# A nanobody against a Pantoea DUF6950 family protein

A loop proline, set among acidic side chains, marks the binding site on the target, a DUF6950 family protein from Pantoea. All structures and binding outcomes here are computed predictions, with no affinity measurements behind them.

Target sequence: MHQFTAELSNLINRYSFKEHIIGQNDCNIFLTEYIDLLNGTDYKSKVINQYSTIPEGLRKTKKLTGFKDILDACEKYFVPSDVIQDGSVIISKRTLKNKDFYSASIVFGNQALIEEQNIYKPKNVSEIEYEFIFNRS

Starting nanobody: DVQLQASGGGSVQAGGSLRLSCVASQNISDLFQLGWYRQVPGSQRERVALISRVNSNYAGSVEGRFTISRDNAKNSIYLQMNNLKPEDSAVYYCRARSRREYWGQGTQVTVSS

Folding the sequences together gives this model.
């Protein structure tokens, strides 16, 4: 058992079956926690509890971290890939009221947590529509 | 809908170099995972190199010899292939992926010993 696998499992367990709350544990917060785990950074502490809506979150995250969006953060800390494995970040493009934005999910055991009805639930990756795969280098 | 046009293939002796080009029909700043794949007859296409806006990922067999790059102003990606070996002979395809995959027609690379 590698320390990475245990730490990733612990991270995922902290979000599993939790109510999804914008600005507290949404996919932006989840991704910053994962980046911090891997790199020893402090991005989560900069953005948590700083916003309560998606548009506010995008603006605040850019101001506080320099990341333009979730995809920008992924491109900085991960490499593009065509292979899904434990620790992969898969990126889905979502459209809401004619505006596109990206969400991120972290893969473990061929599953990733997806928000459904405000609850994080594990879904098999084969059931998730995504555009891009990013892996650790 | 994305159209990709690959070019730059040809014949070269082992140790030589080639530069492949791929031009996209739309602004490639919207194409987040671009890359090159190659295929010999009777085999599956294999990944050669992928590029995002800031990072690249190479197959182990080409790392250190091939370089993928992009030029958003020209809507193009490139593959600089140095120190070519006979086993690099293949049809090279450029690829763009978002929700769907888009492929170029391919360009033949032939490396003679």
């Amino acid at each position: 058992m590698h320390q990475f696998t245990a730490e990733l499992s612990n991270l995922i367990n902290r979000y599993s079956f939790k109510e999804h709350i914008i600005g507290q544990n949404d996919c932006n917060i989840f991704l910053t926690e994962y980046i911090d785990l891997l790199n020893g950074t402090d991005y989560k502490s900069k953005v948590i509890n700083q916003y309560s809506t998606i548009p506010e979150g995008l603006r605040k995250t850019k101001k506080l971290t320099g990341f333009k969006d979730i995809l920008d953060a992924c491109e900085k800390y991960f490499v593009p890939s065509d292979v899904i494995q434990d620790g992969s970040v898969i990126i889905s493009k979502r459209t809401l009221k004619n505006k596109d934005f990206y969400s991120a999910s972290i893969v473990f055991g061929n599953q990733a947590l997806i928000e459904e009805q405000n609850i994080y639930k594990p879904k098999n990756v084969s059931e998730i529509e995504y555009e891009f795969i990013f892996n650790r280098s | 809908d994305v159209q990709l046009q690959a070019s730059g293939g040809g014949s070269v002796q082992a140790g030589g170099s080639l530069r492949l080009s791929c031009v996209a029909s739309q602004n490639i700043s919207d194409l987040f995972q671009l890359g090159w794949y190659r295929q010999v007859p009777g085999s599956q296409r294999e990944r050669v190199a992928l590029i995002s806006r800031v990072n690249s990922n190479y197959a182990g067999s080409v790392e250190g010899r091939f370089t993928i790059s992009r030029d958003n102003a020209k809507n193009s990606i490139y593959l600089q292939m140095n120190n070519l070996k006979p086993e690099d002979s293949a049809v090279y395809y450029c690829r763009a992926r978002s929700r769907r995959e888009y492929w170029g027609q391919g360009t033949q690379v032939t490396v003679s010993s």

Numbering is sequential along each chain, not by an antibody scheme. Initially, the binder's CDR2 loop covers that proline, Pro80, and the target's helix residues Leu71 and Glu75. CDR3 meets target Glu129, Tyr130 and Glu131, while the framework reaches target Asp82. Each variant is made from, and compared with, the best design so far, called the template.

## CDR3 at target Tyr130 and Glu131

R97I replaces a binder arginine that hydrogen-bonds to the backbone of target Tyr130 and Glu131. Following this mutation, the predicted complex is far less stable, and no reliable pose emerges. Isoleucine's side chain cannot donate hydrogen bonds and brings no positive charge to this acidic stretch, which probably explains the loss.

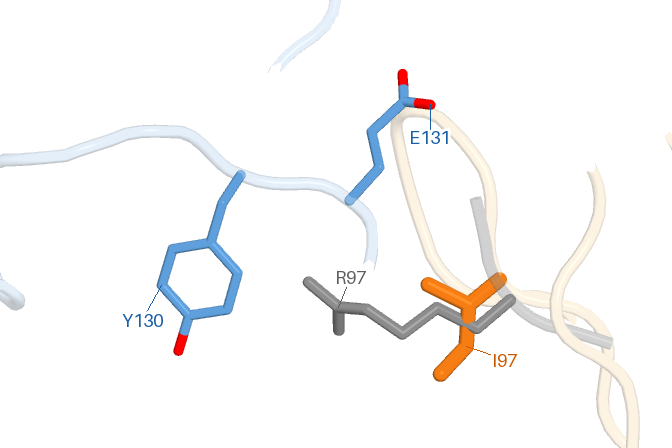
R97I beside target Tyr130 and Glu131, with the old side chain gray, the new one orange and target residues blue. These views use one predicted model apiece and draw its polar contacts as dashes; the description keeps to bonds found in a majority of the models.

## CDR2 and CDR3 across the site

N55S/S56W/R99K alters both loops. Binder Asn55 hydrogen-bonds to the backbone of target Glu75 and Phe78, and Ser56 grazes Val79 and Pro80. Binder Arg99 bonds to the backbone of target Lys93 and forms salt bridges with Glu129 and Glu131.

The binder bearing these mutations is predicted to engage the target more tightly and becomes the template. Its Ser55 rests against Glu75 and Pro80, Trp56 only brushes Pro80, and Lys99 lies against both glutamates, pairing with Glu129. Binder Leu31, Gln33 and Ser52 also gain contacts. No single mutation can be credited.

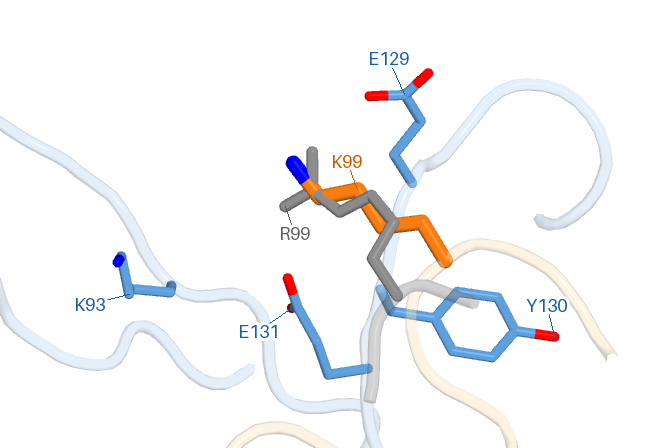
R99K among target Lys93, Glu129, Tyr130 and Glu131.

V54N changes a binder residue whose backbone hydrogen-bonds to target Glu75. In the computed assessment, this variant binds more strongly, and it is carried forward. Asn54 keeps the same bond. Binder Arg53 now leans on Glu75, although its backbone and Ser52 both lose hydrogen bonds to that residue. These contacts do not clearly explain the gain.

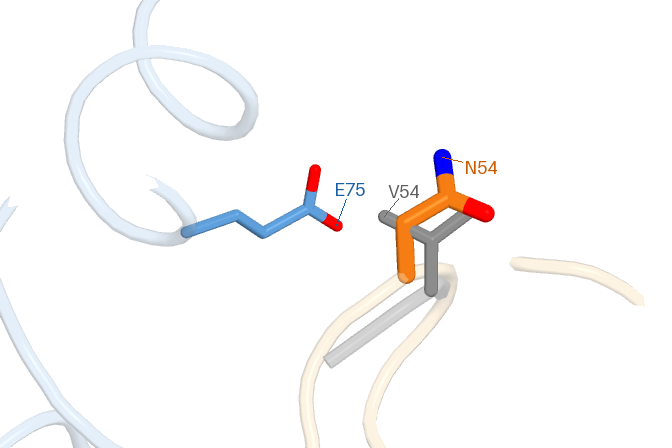
V54N next to target Glu75.

R53H/N57I/R97W replaces three polar binder residues. Arg53 forms salt bridges with target Asp69 and Glu75 and touches Leu71. Asn57 lies against target Val79 and Pro80, bonding to the proline's backbone, while Arg97 bonds to the Tyr130 and Glu131 backbone. So altered, the binder is expected to bind far less readily, and its placement is uncertain. Losing two arginines beside an acidic surface is a plausible cause, though the effects cannot be separated.

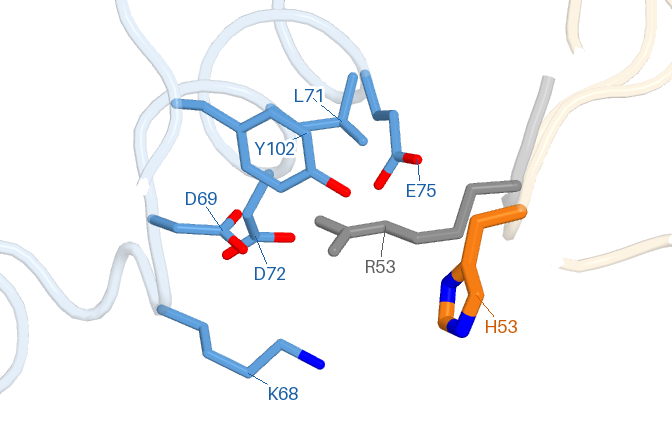
R53H, overlaid on the template's pose, near target Asp69, Leu71 and Glu75.

## CDR2 around target Pro80

S52T adds a methyl group to a binder serine that sits against target Pro80 and Phe132. Following this mutation, the modelled complex is more stable, and the variant becomes the template. Thr52 keeps both contacts and hydrogen-bonds to target Glu75. The backbone bond from binder Arg53 to Glu75 returns, while some neighboring packing is lost. Threonine may suit a spot that offers both a nonpolar surface and a carboxylate.

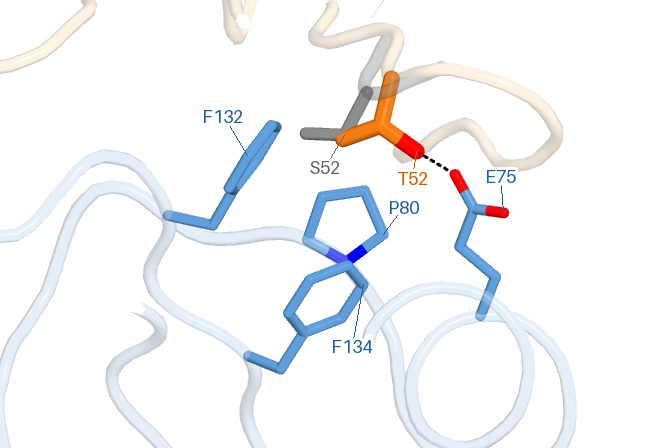
S52T among target Glu75, Pro80, Phe132 and Phe134.

L50Q puts an amide in place of the binder leucine lying against target Pro80 and Ser81. The binder bearing it is predicted to engage far less tightly than the template, with no dependable pose. Glutamine probably pays a penalty for shedding water where leucine provides nonpolar cover for the proline.

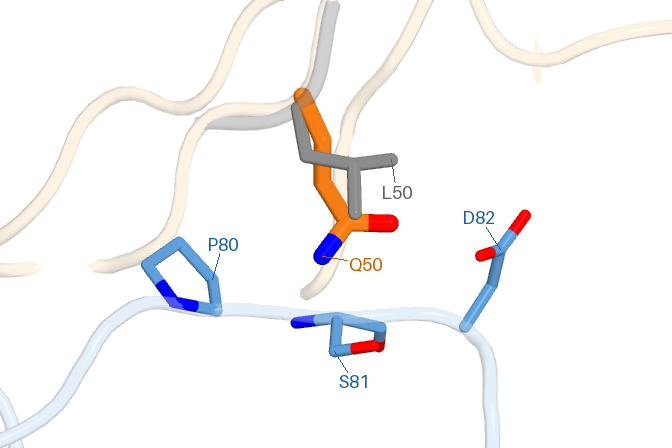
L50Q, overlaid on the template's pose, beside target Pro80, Ser81 and Asp82.

L50I exchanges the same leucine, on target Pro80 and Ser81, for its isomer. This variant is computed to bind about as strongly as the template, which keeps Leu50. Ile50 preserves both contacts and reaches target Asp82. Elsewhere, binder Arg47 loses its salt bridge to Asp82, while Lys99 gains one to target Glu129. Nonpolar character appears to matter more here than exact branching.

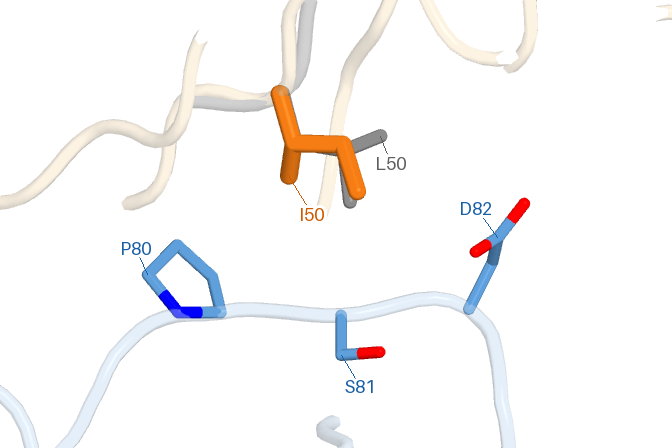
L50I beside target Pro80, Ser81 and Asp82.

N57A shortens a binder asparagine that touches target Pro80 and hydrogen-bonds to its backbone. With this mutation, the binder is expected to bind much as before, and the template is unchanged. Ala57 still touches the proline but lacks the bond, and binder Lys99 switches its salt bridge from target Glu131 to Glu129. The asparagine's bond seems to contribute little net stability.

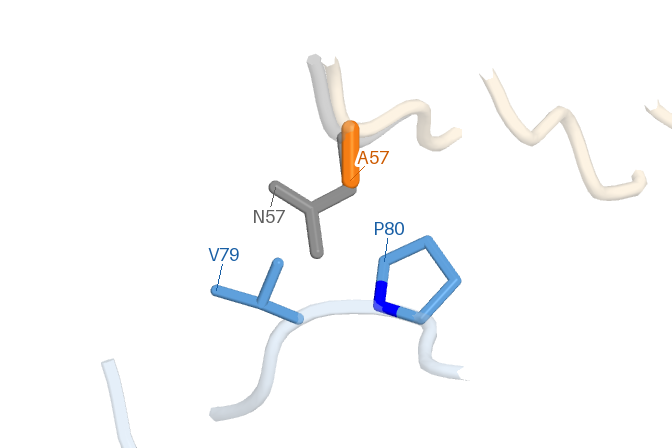
N57A next to target Val79 and Pro80.

T52D/N54D/N57K introduces three charges into CDR2. Binder Thr52 and the Asn54 backbone hydrogen-bond to target Glu75, Thr52 also touches Pro80 and Phe132, and Asn57 bonds to the Pro80 backbone. Following these mutations, the predicted complex is far less stable and has no well-defined arrangement. Repulsion between the new aspartates and Glu75 is plausible, but the lysine may also contribute.

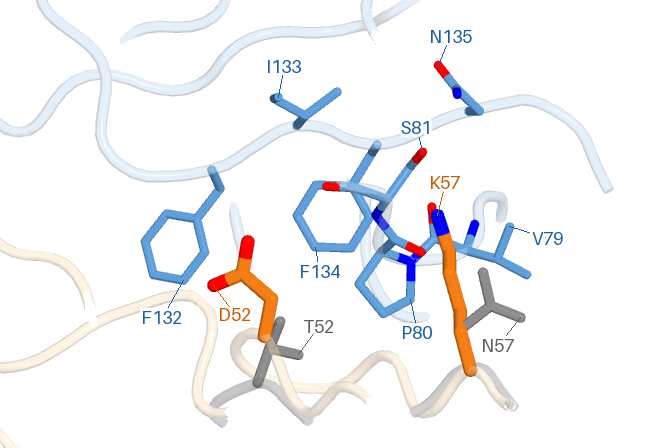
T52D and N57K, overlaid on the template's pose, near target Val79, Pro80 and Phe132.

R53A/S55F/N57Y removes the binder arginine paired with target Asp69 and Glu75. It also places aromatic rings at binder Ser55, which touches Glu75 and Pro80, and Asn57, which bonds to Pro80. The binder bearing this set is modelled as engaging far less tightly and cannot be placed reliably. Lost salt bridges, crowding around the proline, or both could be responsible.

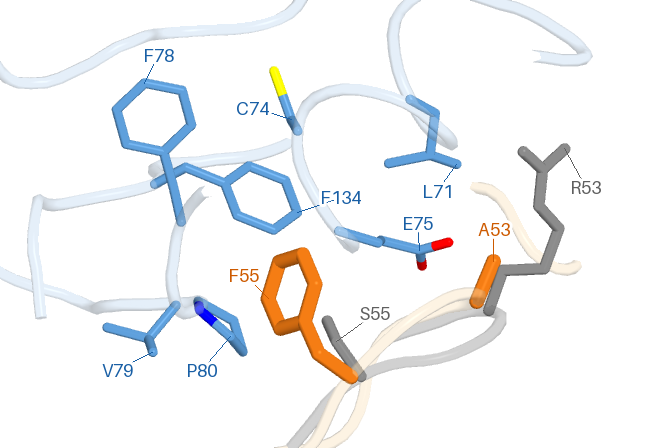
S55F and R53A, overlaid on the template's pose, near target Leu71, Glu75 and Pro80.

S55I enlarges only the binder serine that meets target Glu75 and Pro80. By prediction, this variant binds far less strongly than the template. Ile55 touches the same residues, and binder Lys99 even gains a salt bridge to target Glu129, so the contacts leave the drop unexplained. A bulky nonpolar group may fit poorly so close to the carboxylate.

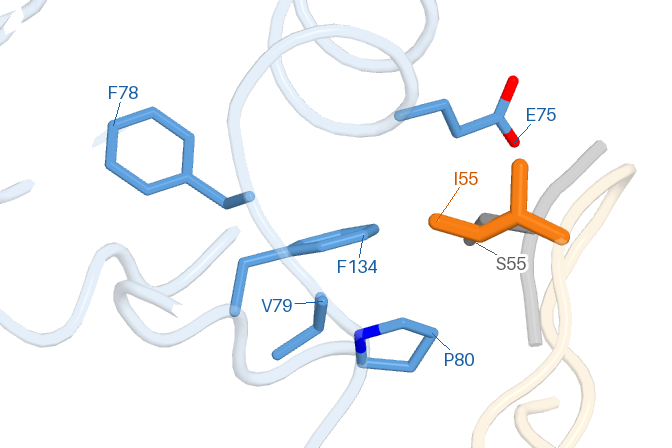
S55I among target Glu75, Phe78, Val79, Pro80 and Phe134.

## The target's acidic flanks and Phe132

R97E/S98D/K99R changes consecutive CDR3 residues. Binder Arg97 rests on target Tyr130 and bonds to its backbone, Ser98 skims Tyr130 and Glu131, and Lys99 touches Glu129 and pairs with Glu131. With these mutations, the binder is expected to bind far less readily, and no trustworthy pose results. Because arginine is accommodated at position 99 in the starting design, the new carboxylates near the target's glutamates are the likelier cause.

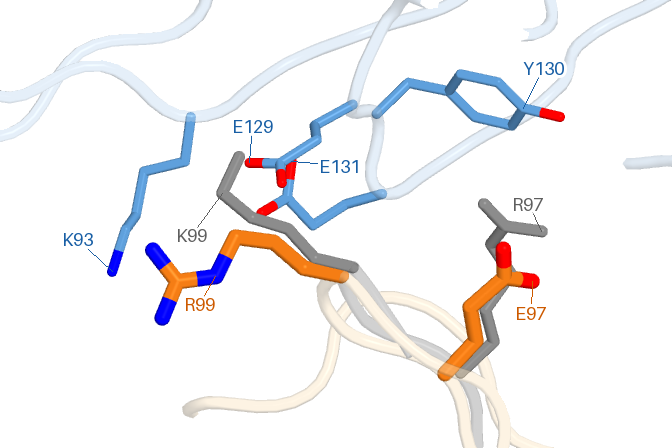
K99R and R97E, overlaid on the template's pose, near target Lys93, Glu129, Tyr130 and Glu131.

R53H, now alone, replaces the binder arginine that touches target Leu71 and forms salt bridges with Asp69 and Glu75. Following this mutation, the computed complex is less stable. His53 retains only the backbone hydrogen bond to Glu75, although binder Asn54 gains a bond to that residue. Shorter and mostly uncharged, histidine probably cannot replace arginine's reach to both acids.

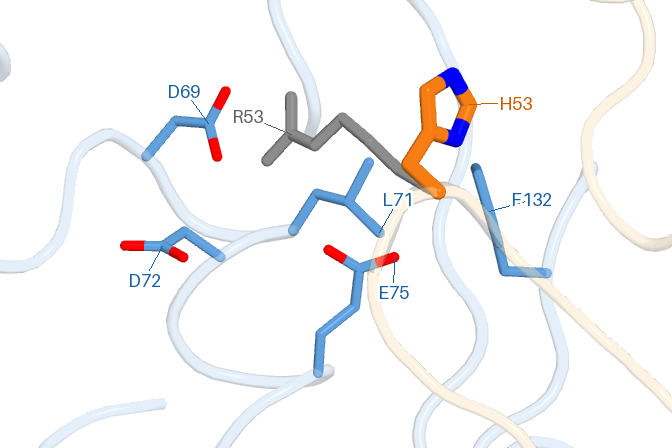
R53H near target Asp69, Leu71, Asp72 and Glu75.

D30I/T52Y/K99M spans all three binder loops. Asp30 in CDR1 makes only glancing contact with target Leu71, Tyr102 and Phe132. Binder Thr52 sits between target Glu75, Pro80 and Phe132, and Lys99 pairs with Glu131. The binder bearing these mutations is predicted to engage far less tightly, leaving its contacts unresolved. An oversized tyrosine or the lost lysine charge could explain this, but no mutation is isolated.

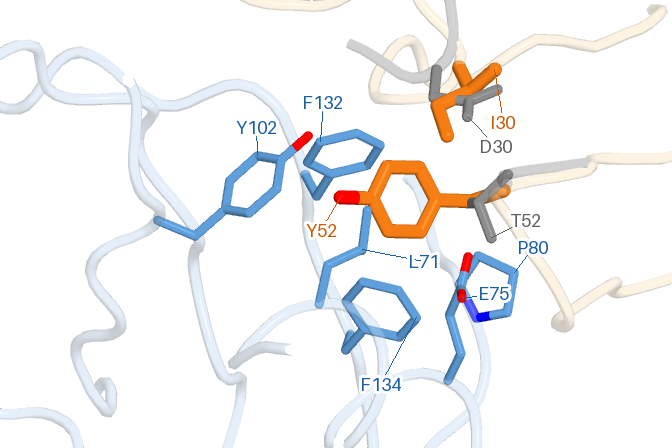
T52Y and D30I, overlaid on the template's pose, near target Glu75, Pro80, Tyr102 and Phe132.

K99D reverses the charge of the binder lysine that lies against target Glu129 and pairs with Glu131. This variant is computed to bind far less strongly than the template, and it yields no credible pose. An aspartate facing two glutamates likely turns attraction into repulsion.

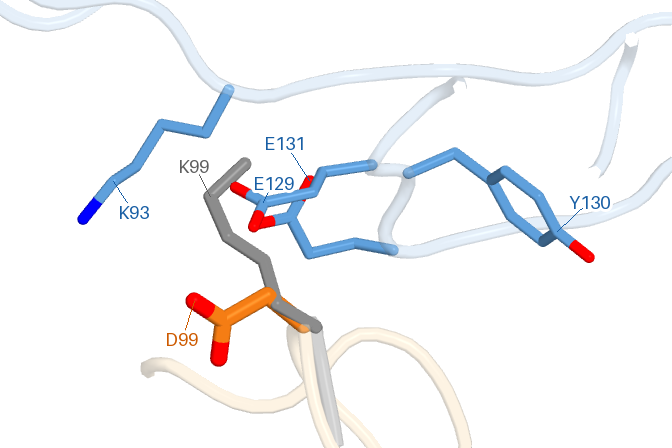
K99D, overlaid on the template's pose, near target Lys93, Glu129, Tyr130 and Glu131.

## The whole interface

The best design carries S52T/V54N/N55S/S56W/R99K. It is predicted to bind far better than the starting nanobody, and its interface is modelled with confidence.

Final sequence: DVQLQASGGGSVQAGGSLRLSCVASQNISDLFQLGWYRQVPGSQRERVALITRNSWNYAGSVEGRFTISRDNAKNSIYLQMNNLKPEDSAVYYCRARSKREYWGQGTQVTVSS

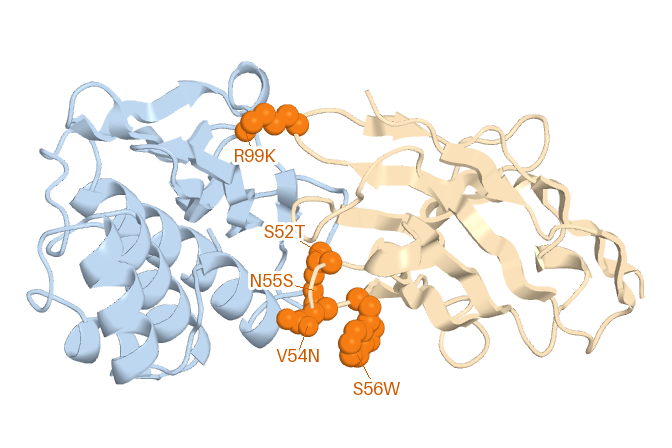
The final complex, with the target pale blue, the binder pale orange and side chains that differ from the start as orange spheres.

The predictions favor a binder that brings positive charge to both acidic flanks. That means Arg53 toward target Asp69 and Glu75, Arg97 at the backbone of target Tyr130, and a basic residue at position 99 beside target Glu129 and Glu131.

Around target Pro80, they favor a compact fit, with leucine or isoleucine at binder position 50, threonine at 52 and a small polar residue such as serine at 55. Asparagine is preferred to valine at 54, position 57 accepts alanine, and the contribution of Trp56 is unresolved. Binder Leu31, Gln33, Tyr37 and Arg47 also contact the target, the last two at Asp82, but remain untested.

The predictions disfavor giving up either arginine, or placing an acid at 99, a polar amide at 50 or nonpolar bulk at 55. Acids at 52 and 54, and aromatic rings at 52, 55 and 57, also warrant caution, although the evidence against them comes only from combined mutations.